# Substitutions in a minibinder against a SmpA / OmlA family protein

The target is a SmpA / OmlA family protein from Cesiribacter andamanensis.

Target sequence: MSMRLLPILMLLLTGCSAEQDIQAWGRQYRQQQDYQSLKQVVARFPAGADTAYLSRLLGDPINMGFDYHYLVDSTGPDGCPVGAVFHISPEGTIDHWWLDQICE

Starting binder: MVEIYVSIIKKDDYYKLRILIFIINDDGSSEPFYEYYDFPKDEIDELFKFIEDLYNKYKNVKDLRFAVKFVN

Folding the sequences together gives this model.
Amino acid sequence: MSMRLLPILMLLLTGCSAEQDIQAWGRQYRQQQDYQSLKQVVARFPAGADTAYLSRLLGDPINMGFDYHYLVDSTGPDGCPVGAVFHISPEGTIDHWWLDQICE
Amino acid sequence: MVEIYVSIIKKDDYYKLRILIFIINDDGSSEPFYEYYDFPKDEIDELFKFIEDLYNKYKNVKDLRFAVKFVN
């Protein structure tokens, strides 16, 4: 195999693997609502995605008006629910996202 | 810059007010803060007064974004 073909193949595999990874973690979250899957989605979440992409990936959100919440089946050290927050810009794209306790 | 997003969430017997505040530093970093308040349905005037007072507290910030939305 020539050295020129190896770099091209590695780039193609990396690109497909990244989207396949977030989709696999999203499927796991939709089935299990576990902390690990949500953490991996948040870490991999693409800039410029919209709410339709987010809902397809993680399912129906808790709608807070300006942001969507997705909870996991565990609680944090303060006894509060744990979840991811996805803030929605005025243009309809997700512009901030993080995973933390949500203490009301 | 300060961004404040106020969600008015309708519940069966009350409104829940969720306030999300971003403090955006000069380097572009931000820290989100959120607060929650409950208002009985017969105190909707008090809810709107609370929102007005919140706006007045921040209205002199150089770059303020302030938005309010009802959420079903």
């Amino acid at each position: 195999m020539s050295m020129r073909l190896l770099p091209i193949l590695m780039l193609l595999l990396t690109g497909c693997s990244a989207e396949q990874d977030i989709q696999a973690w999203g499927r796991q979250y939709r089935q299990q609502q576990d902390y690990q899957s949500l953490k991996q989605v948040v870490a991999r979440f693409p800039a410029g995605a919209d709410t339709a992409y987010l809902s397809r990936l993680l399912g129906d959100p808790i709608n807070m008006g300006f942001d969507y919440h997705y909870l996991v089946d565990s609680t944090g050290p303060d006894g509060c629910p744990v979840g991811a927050v996805f803030h929605i810009s005025p243009e309809g794209t997700i512009d901030h996202w993080w995973l933390d306790q949500i203490c009301e | 810059m300060v961004e404040i997003y106020v969600s008015i969430i309708k519940k069966d017997d009350y409104y829940k007010l969720r306030i999300l505040i971003f403090i955006i530093n000069d380097d572009g970093s931000s820290e989100p803060f959120y607060e929650y308040y409950d208002f009985p349905k017969d105190e909707i005037d008090e809810l709107f007064k609370f929102i007005e007072d919140l706006y007045n507290k921040y209205k002199n910030v150089k770059d303020l974004r302030f938005a309010v939305k009802f959420v079903n």

All structures and effects described here come from a predictive model and may differ from real binding.

## 1. Lys16His/Ala67Val

Lys16His/Ala67Val leaves the binder far less likely to bind, by the model, than the starting design, which remains the reference. On binder strand 2, Lys16 forms a salt bridge with target Glu104, whereas the shorter, mostly neutral histidine hardly reaches it. On strand 4, valine meets target Phe66 as alanine does. The lost charge pair is a plausible cause, but the substitutions are not tested separately.

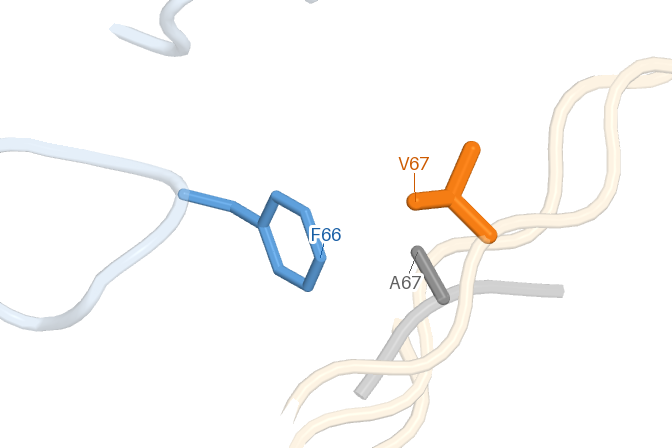
Ala67Val beside target Phe66, with the old side chain in gray, the new in orange and target residues in blue. Each close-up shows one of several predicted models, with close polar atoms joined by dashes; a bond that most other predictions lack is treated as absent in the text.

## 2. Val71Thr

With Val71Thr, the modelled likelihood of binding drops sharply. Val71, in a binder loop, lies against target Asn63, Met64 and Gly65, while threonine keeps only Gly65. The side chains are similar in size, so replacing a methyl with a hydroxyl probably weakens a nonpolar contact.

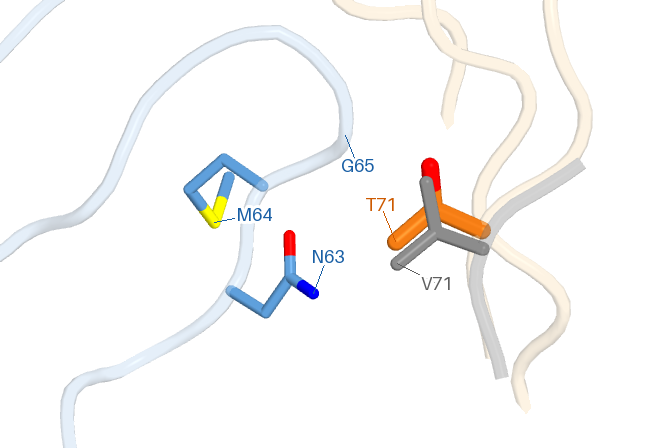
Val71Thr with target Asn63, Met64 and Gly65.

## 3. Lys69Glu

The model rates Lys69Glu much less likely to bind. Lys69, on binder strand 4, hydrogen-bonds to the backbone of target Gly65. Glutamate still rests against Gly65 and Phe66 but cannot donate that bond, and its charge may be unwelcome on an acidic target.

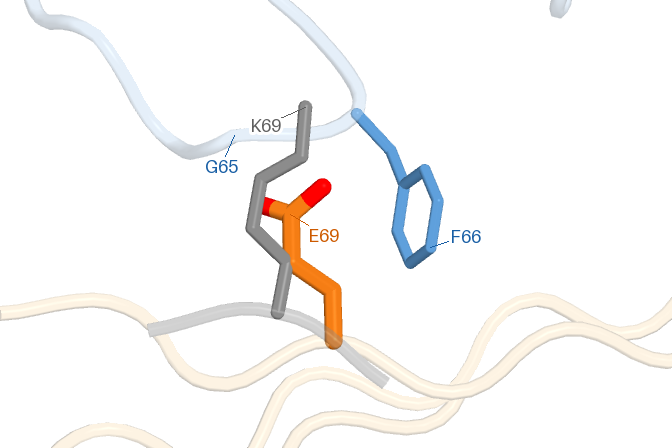
Lys69Glu with target Gly65 and Phe66.

## 4. Lys16Arg

Lys16Arg is less likely to bind, by the model. Arginine preserves the salt bridge to target Glu104, so charge alone cannot explain the result. Elsewhere, binder Ile9 loses target Met64, and binder Arg18 trades its bond to the Met64 backbone for one to target His69. The larger side chain may disturb its neighbors.

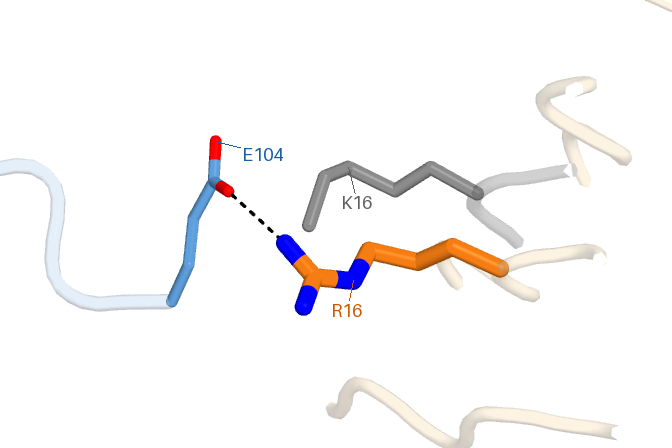
Lys16Arg with target Glu104.

## 5. Leu20Phe

Leu20Phe makes predicted binding far less likely. Leucine, on binder strand 2, only grazes the target, while phenylalanine presses against target Asp67, Val85, His87 and Trp98. However, binder Ile9 loses Met64 and binder Lys16 loses its salt bridge. The ring may fill this space at the expense of the surrounding fit.

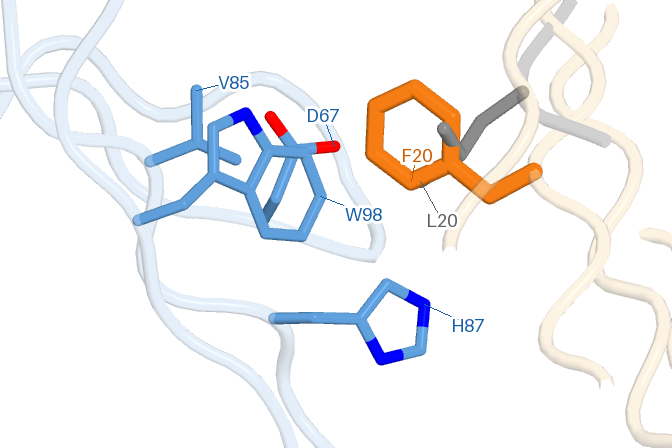
Leu20Phe with target Asp67, Val85, His87 and Trp98.

## 6. Phe22Tyr

By the model, Phe22Tyr is much less likely to bind. Either ring, projecting from binder strand 2, contacts target His87, His96 and Trp98. The added hydroxyl finds no hydrogen-bond partner on the target and may crowd the site, though the contacts hardly account for so large a decline.

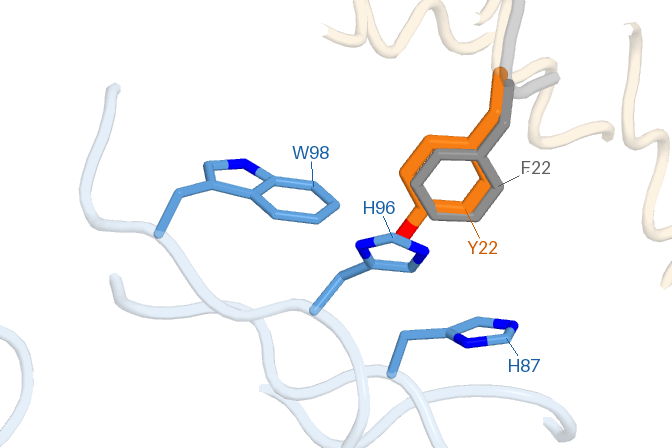
Phe22Tyr with target His87, His96 and Trp98.

## 7. Tyr34Leu/Tyr36Lys

Tyr34Leu/Tyr36Lys falls far below the reference in predicted likelihood of binding. Both positions lie on binder strand 3. Tyr34 bonds to the backbone of target Gln101 and touches Ile102, whereas leucine holds no lasting contact. Lys36 stays against target Glu104 and adds a bond to the Cys103 backbone, but binder Lys16 loses its salt bridge. Either substitution could be responsible.

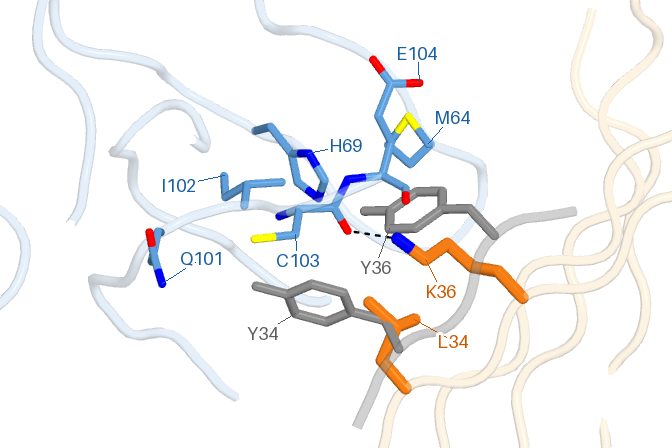
Tyr34Leu/Tyr36Lys with target Met64, His69 and Gln101 through Glu104.

## 8. Phe22Trp

Phe22Trp lowers the modelled chance of binding. Tryptophan retains target His96 and Trp98 but gives up His87. Together with the tyrosine mutant, this suggests that the site does not welcome anything larger than phenylalanine.

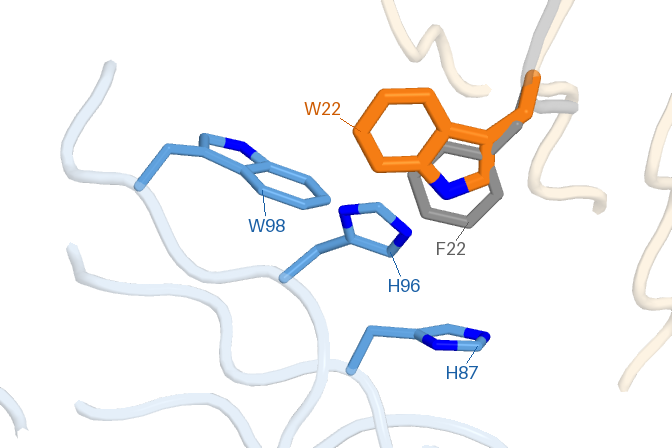
Phe22Trp with target His87, His96 and Trp98.

## 9. Phe22Leu/Ala67Lys

Phe22Leu/Ala67Lys is more likely to bind, by the model, and becomes the reference. Leucine keeps target His87 and Trp98 while releasing His96. Binder Ile24 and Ser30 now meet His96, and binder Leu20 reaches Trp98, perhaps because the smaller residue lets them settle closer. Lys67 offers target Phe66 a longer aliphatic chain than alanine does. The gain belongs to the pair.

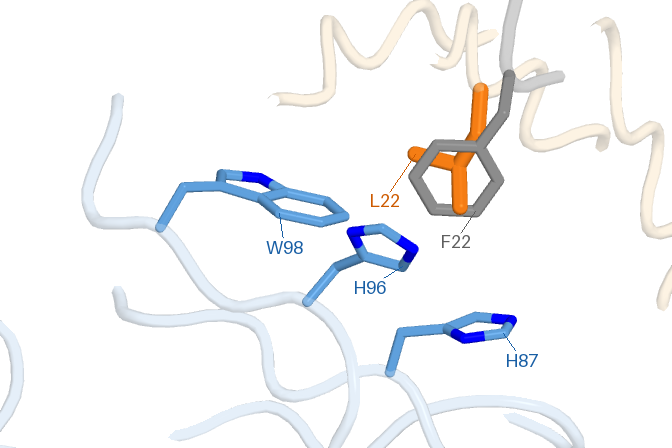
Phe22Leu with target His87, His96 and Trp98.

## 10. Arg18Lys

Arg18Lys is about as likely to bind as the reference, by the model, and is not kept. At this position on binder strand 2, both residues touch target Met64 and form a salt bridge with target Asp67. Lysine adds a hydrogen bond to target His69 without evident benefit. Either long, positive side chain appears to serve.

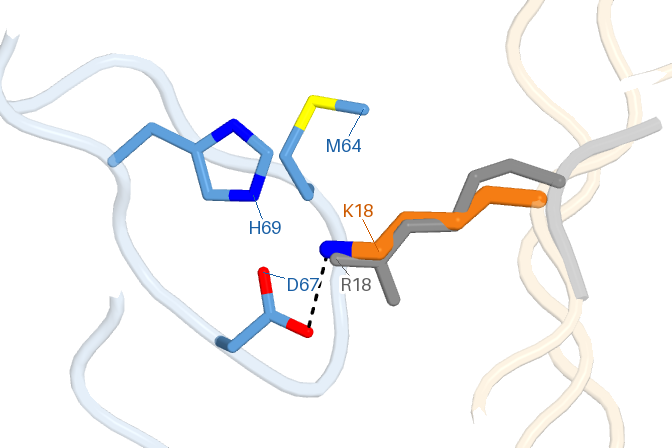
Arg18Lys with target Met64, Asp67 and His69.

## 11. Tyr5Gly

Tyr5Gly raises the predicted likelihood of binding and is carried forward. Tyrosine, on binder strand 1, leans on target Phe66 and His87, while glycine scarcely brushes Phe66. With the ring gone, binder Glu3 hydrogen-bonds to His87 and binder Leu22 reaches target His96. The tyrosine may have been obstructing a closer fit.

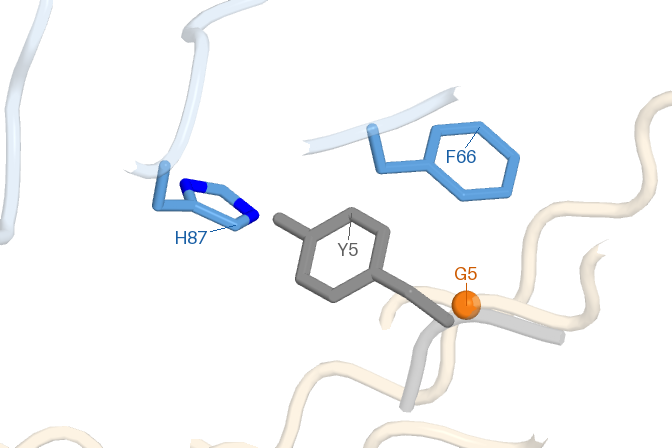
Tyr5Gly with target Phe66 and His87.

## 12. Lys67Ala

The reversion Lys67Ala is far less likely to bind, by the model. Alanine still touches target Phe66, but the binder shifts, losing the Lys16 salt bridge to target Glu104 and the Leu22 contact with target His96. This isolates the value of Lys67 in the Gly5 background, where its length or charge probably helps hold the binder in place.

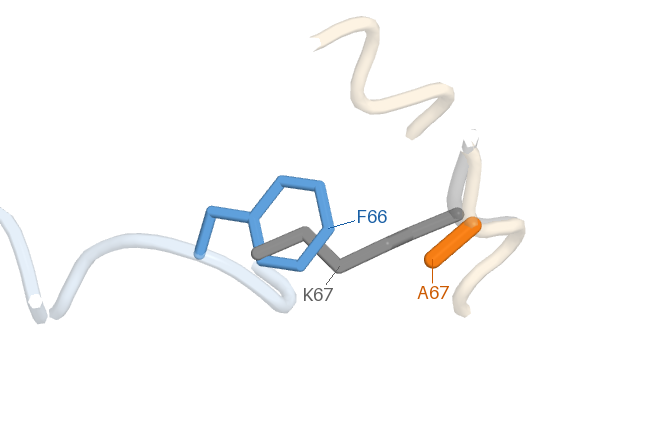
Lys67Ala with target Phe66, the old binder overlaid on the new pose.

## 13. Ile9Arg

Ile9Arg leaves the modelled chance of binding essentially unchanged and is set aside. On binder strand 1, a nonpolar contact with target Met64 gives way to a hydrogen bond with the backbone of target Asn63. Binder Ser7 now lies against Met64, while binder Lys16 loses its salt bridge and Lys69 its backbone bond. Gains and losses seem to cancel.

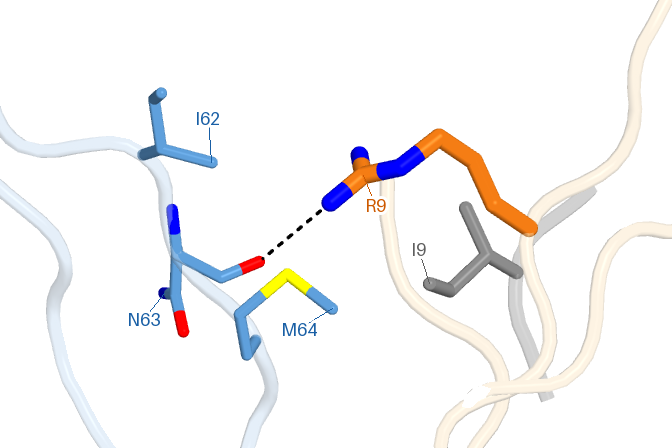
Ile9Arg with target Ile62, Asn63 and Met64.

## 14. Ile24Thr

The model finds Ile24Thr about equally likely to bind, so the reference stands. Isoleucine, on binder strand 2, touches target His96, but the smaller, polar threonine has no stable partner. The binder shifts, and new contacts from its Met1 and Glu3 to target Pro90 and Phe66, respectively, may compensate.

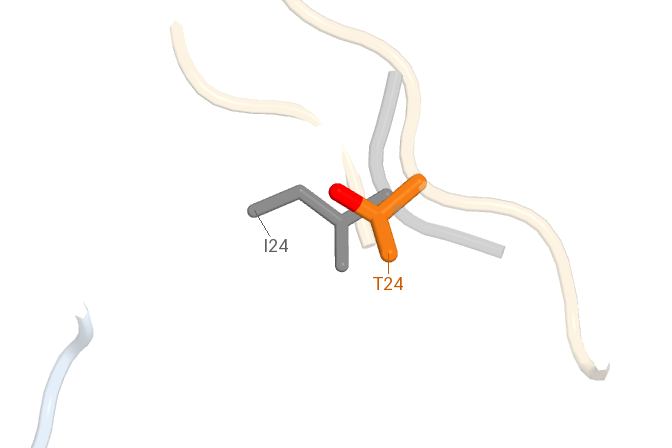
Ile24Thr with the old binder overlaid on the new pose and no target residue near enough to draw.

## 15. Tyr34Met

With Tyr34Met the binder is more likely to bind, by the model, and this mutant becomes the reference. By this stage Tyr34 hydrogen-bonds to target Trp98. Methionine instead nestles against target His69 and Ile102. Its flexible, unbranched chain may reach a surface that leucine missed in mutant 7. Binder Arg18 loses its bond to the Met64 backbone here, as in many poorer mutants, so that bond appears dispensable.

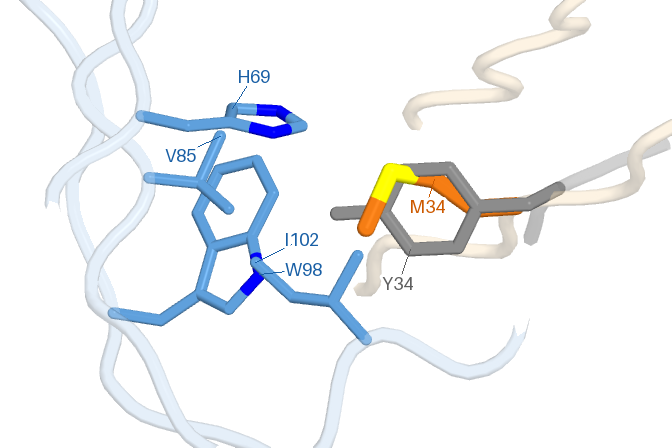
Tyr34Met with target His69, Val85, Trp98 and Ile102.

## 16. Ile24Thr

Repeated on the Met34 reference, Ile24Thr is much less likely to bind, by the model, and is dropped. Threonine only skims target His96. Binder Leu22 also loses Trp98, Met34 loses Ile102, and the Lys16 salt bridge weakens to a simple contact. The compensating shift of mutant 14 is absent, which may explain why the same substitution now costs so much.

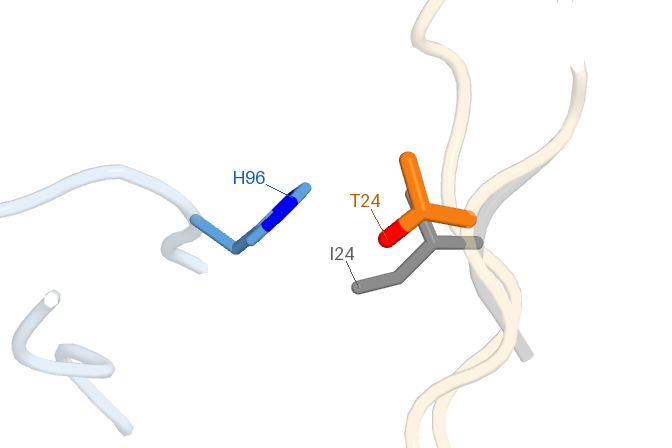
Ile24Thr in the Met34 background with target His96.

## What the predictions favor

The best design is mutant 15, carrying Tyr5Gly/Phe22Leu/Tyr34Met/Ala67Lys. By the model it is far more likely to bind than the starting design, and its interface is predicted with confidence.

Final binder: MVEIGVSIIKKDDYYKLRILILIINDDGSSEPFMEYYDFPKDEIDELFKFIEDLYNKYKNVKDLRFKVKFVN

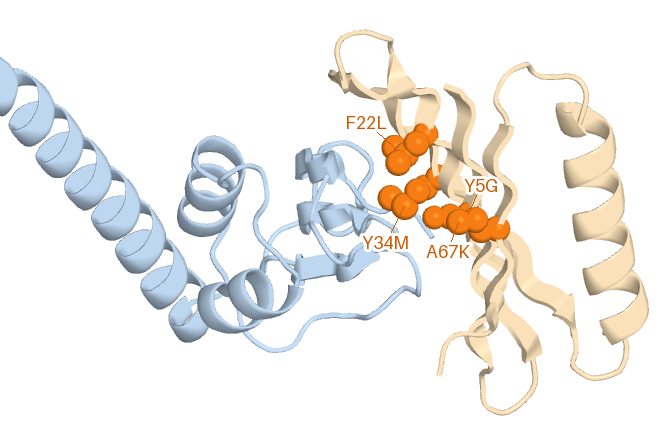
The final complex, with the target in pale blue, the binder in pale orange and side chains that differ from the start as orange spheres.

Along the target loop from Met64 to Phe66, the predictions favor nonpolar contact combined with hydrogen bonds to the backbone. Binder Val71 and the chain of Lys67 supply the former, and Ser7 and Lys69 the latter. Position 9 tolerates isoleucine or arginine. Target Asp67 and Glu104 pair with positive binder residues: arginine or lysine at 18, and preferably lysine at 16.

Around target His87, His96 and Trp98, the model prefers moderate aliphatic side chains at binder positions 20, 22 and 24, with glycine at 5 apparently leaving room for Glu3 to reach His87. Flexible Met34 suits target His69 and Ile102, while binder Tyr36 covers target Ile102 through Glu104.

The predictions argue against phenylalanine at binder position 20, larger rings at 22, a negative charge at 69 and threonine at 71. In the later designs, alanine at 67 and threonine at 24 are also best avoided. Added contacts do not guarantee a better prediction, and a substitution tolerated in one background needs checking again in the next.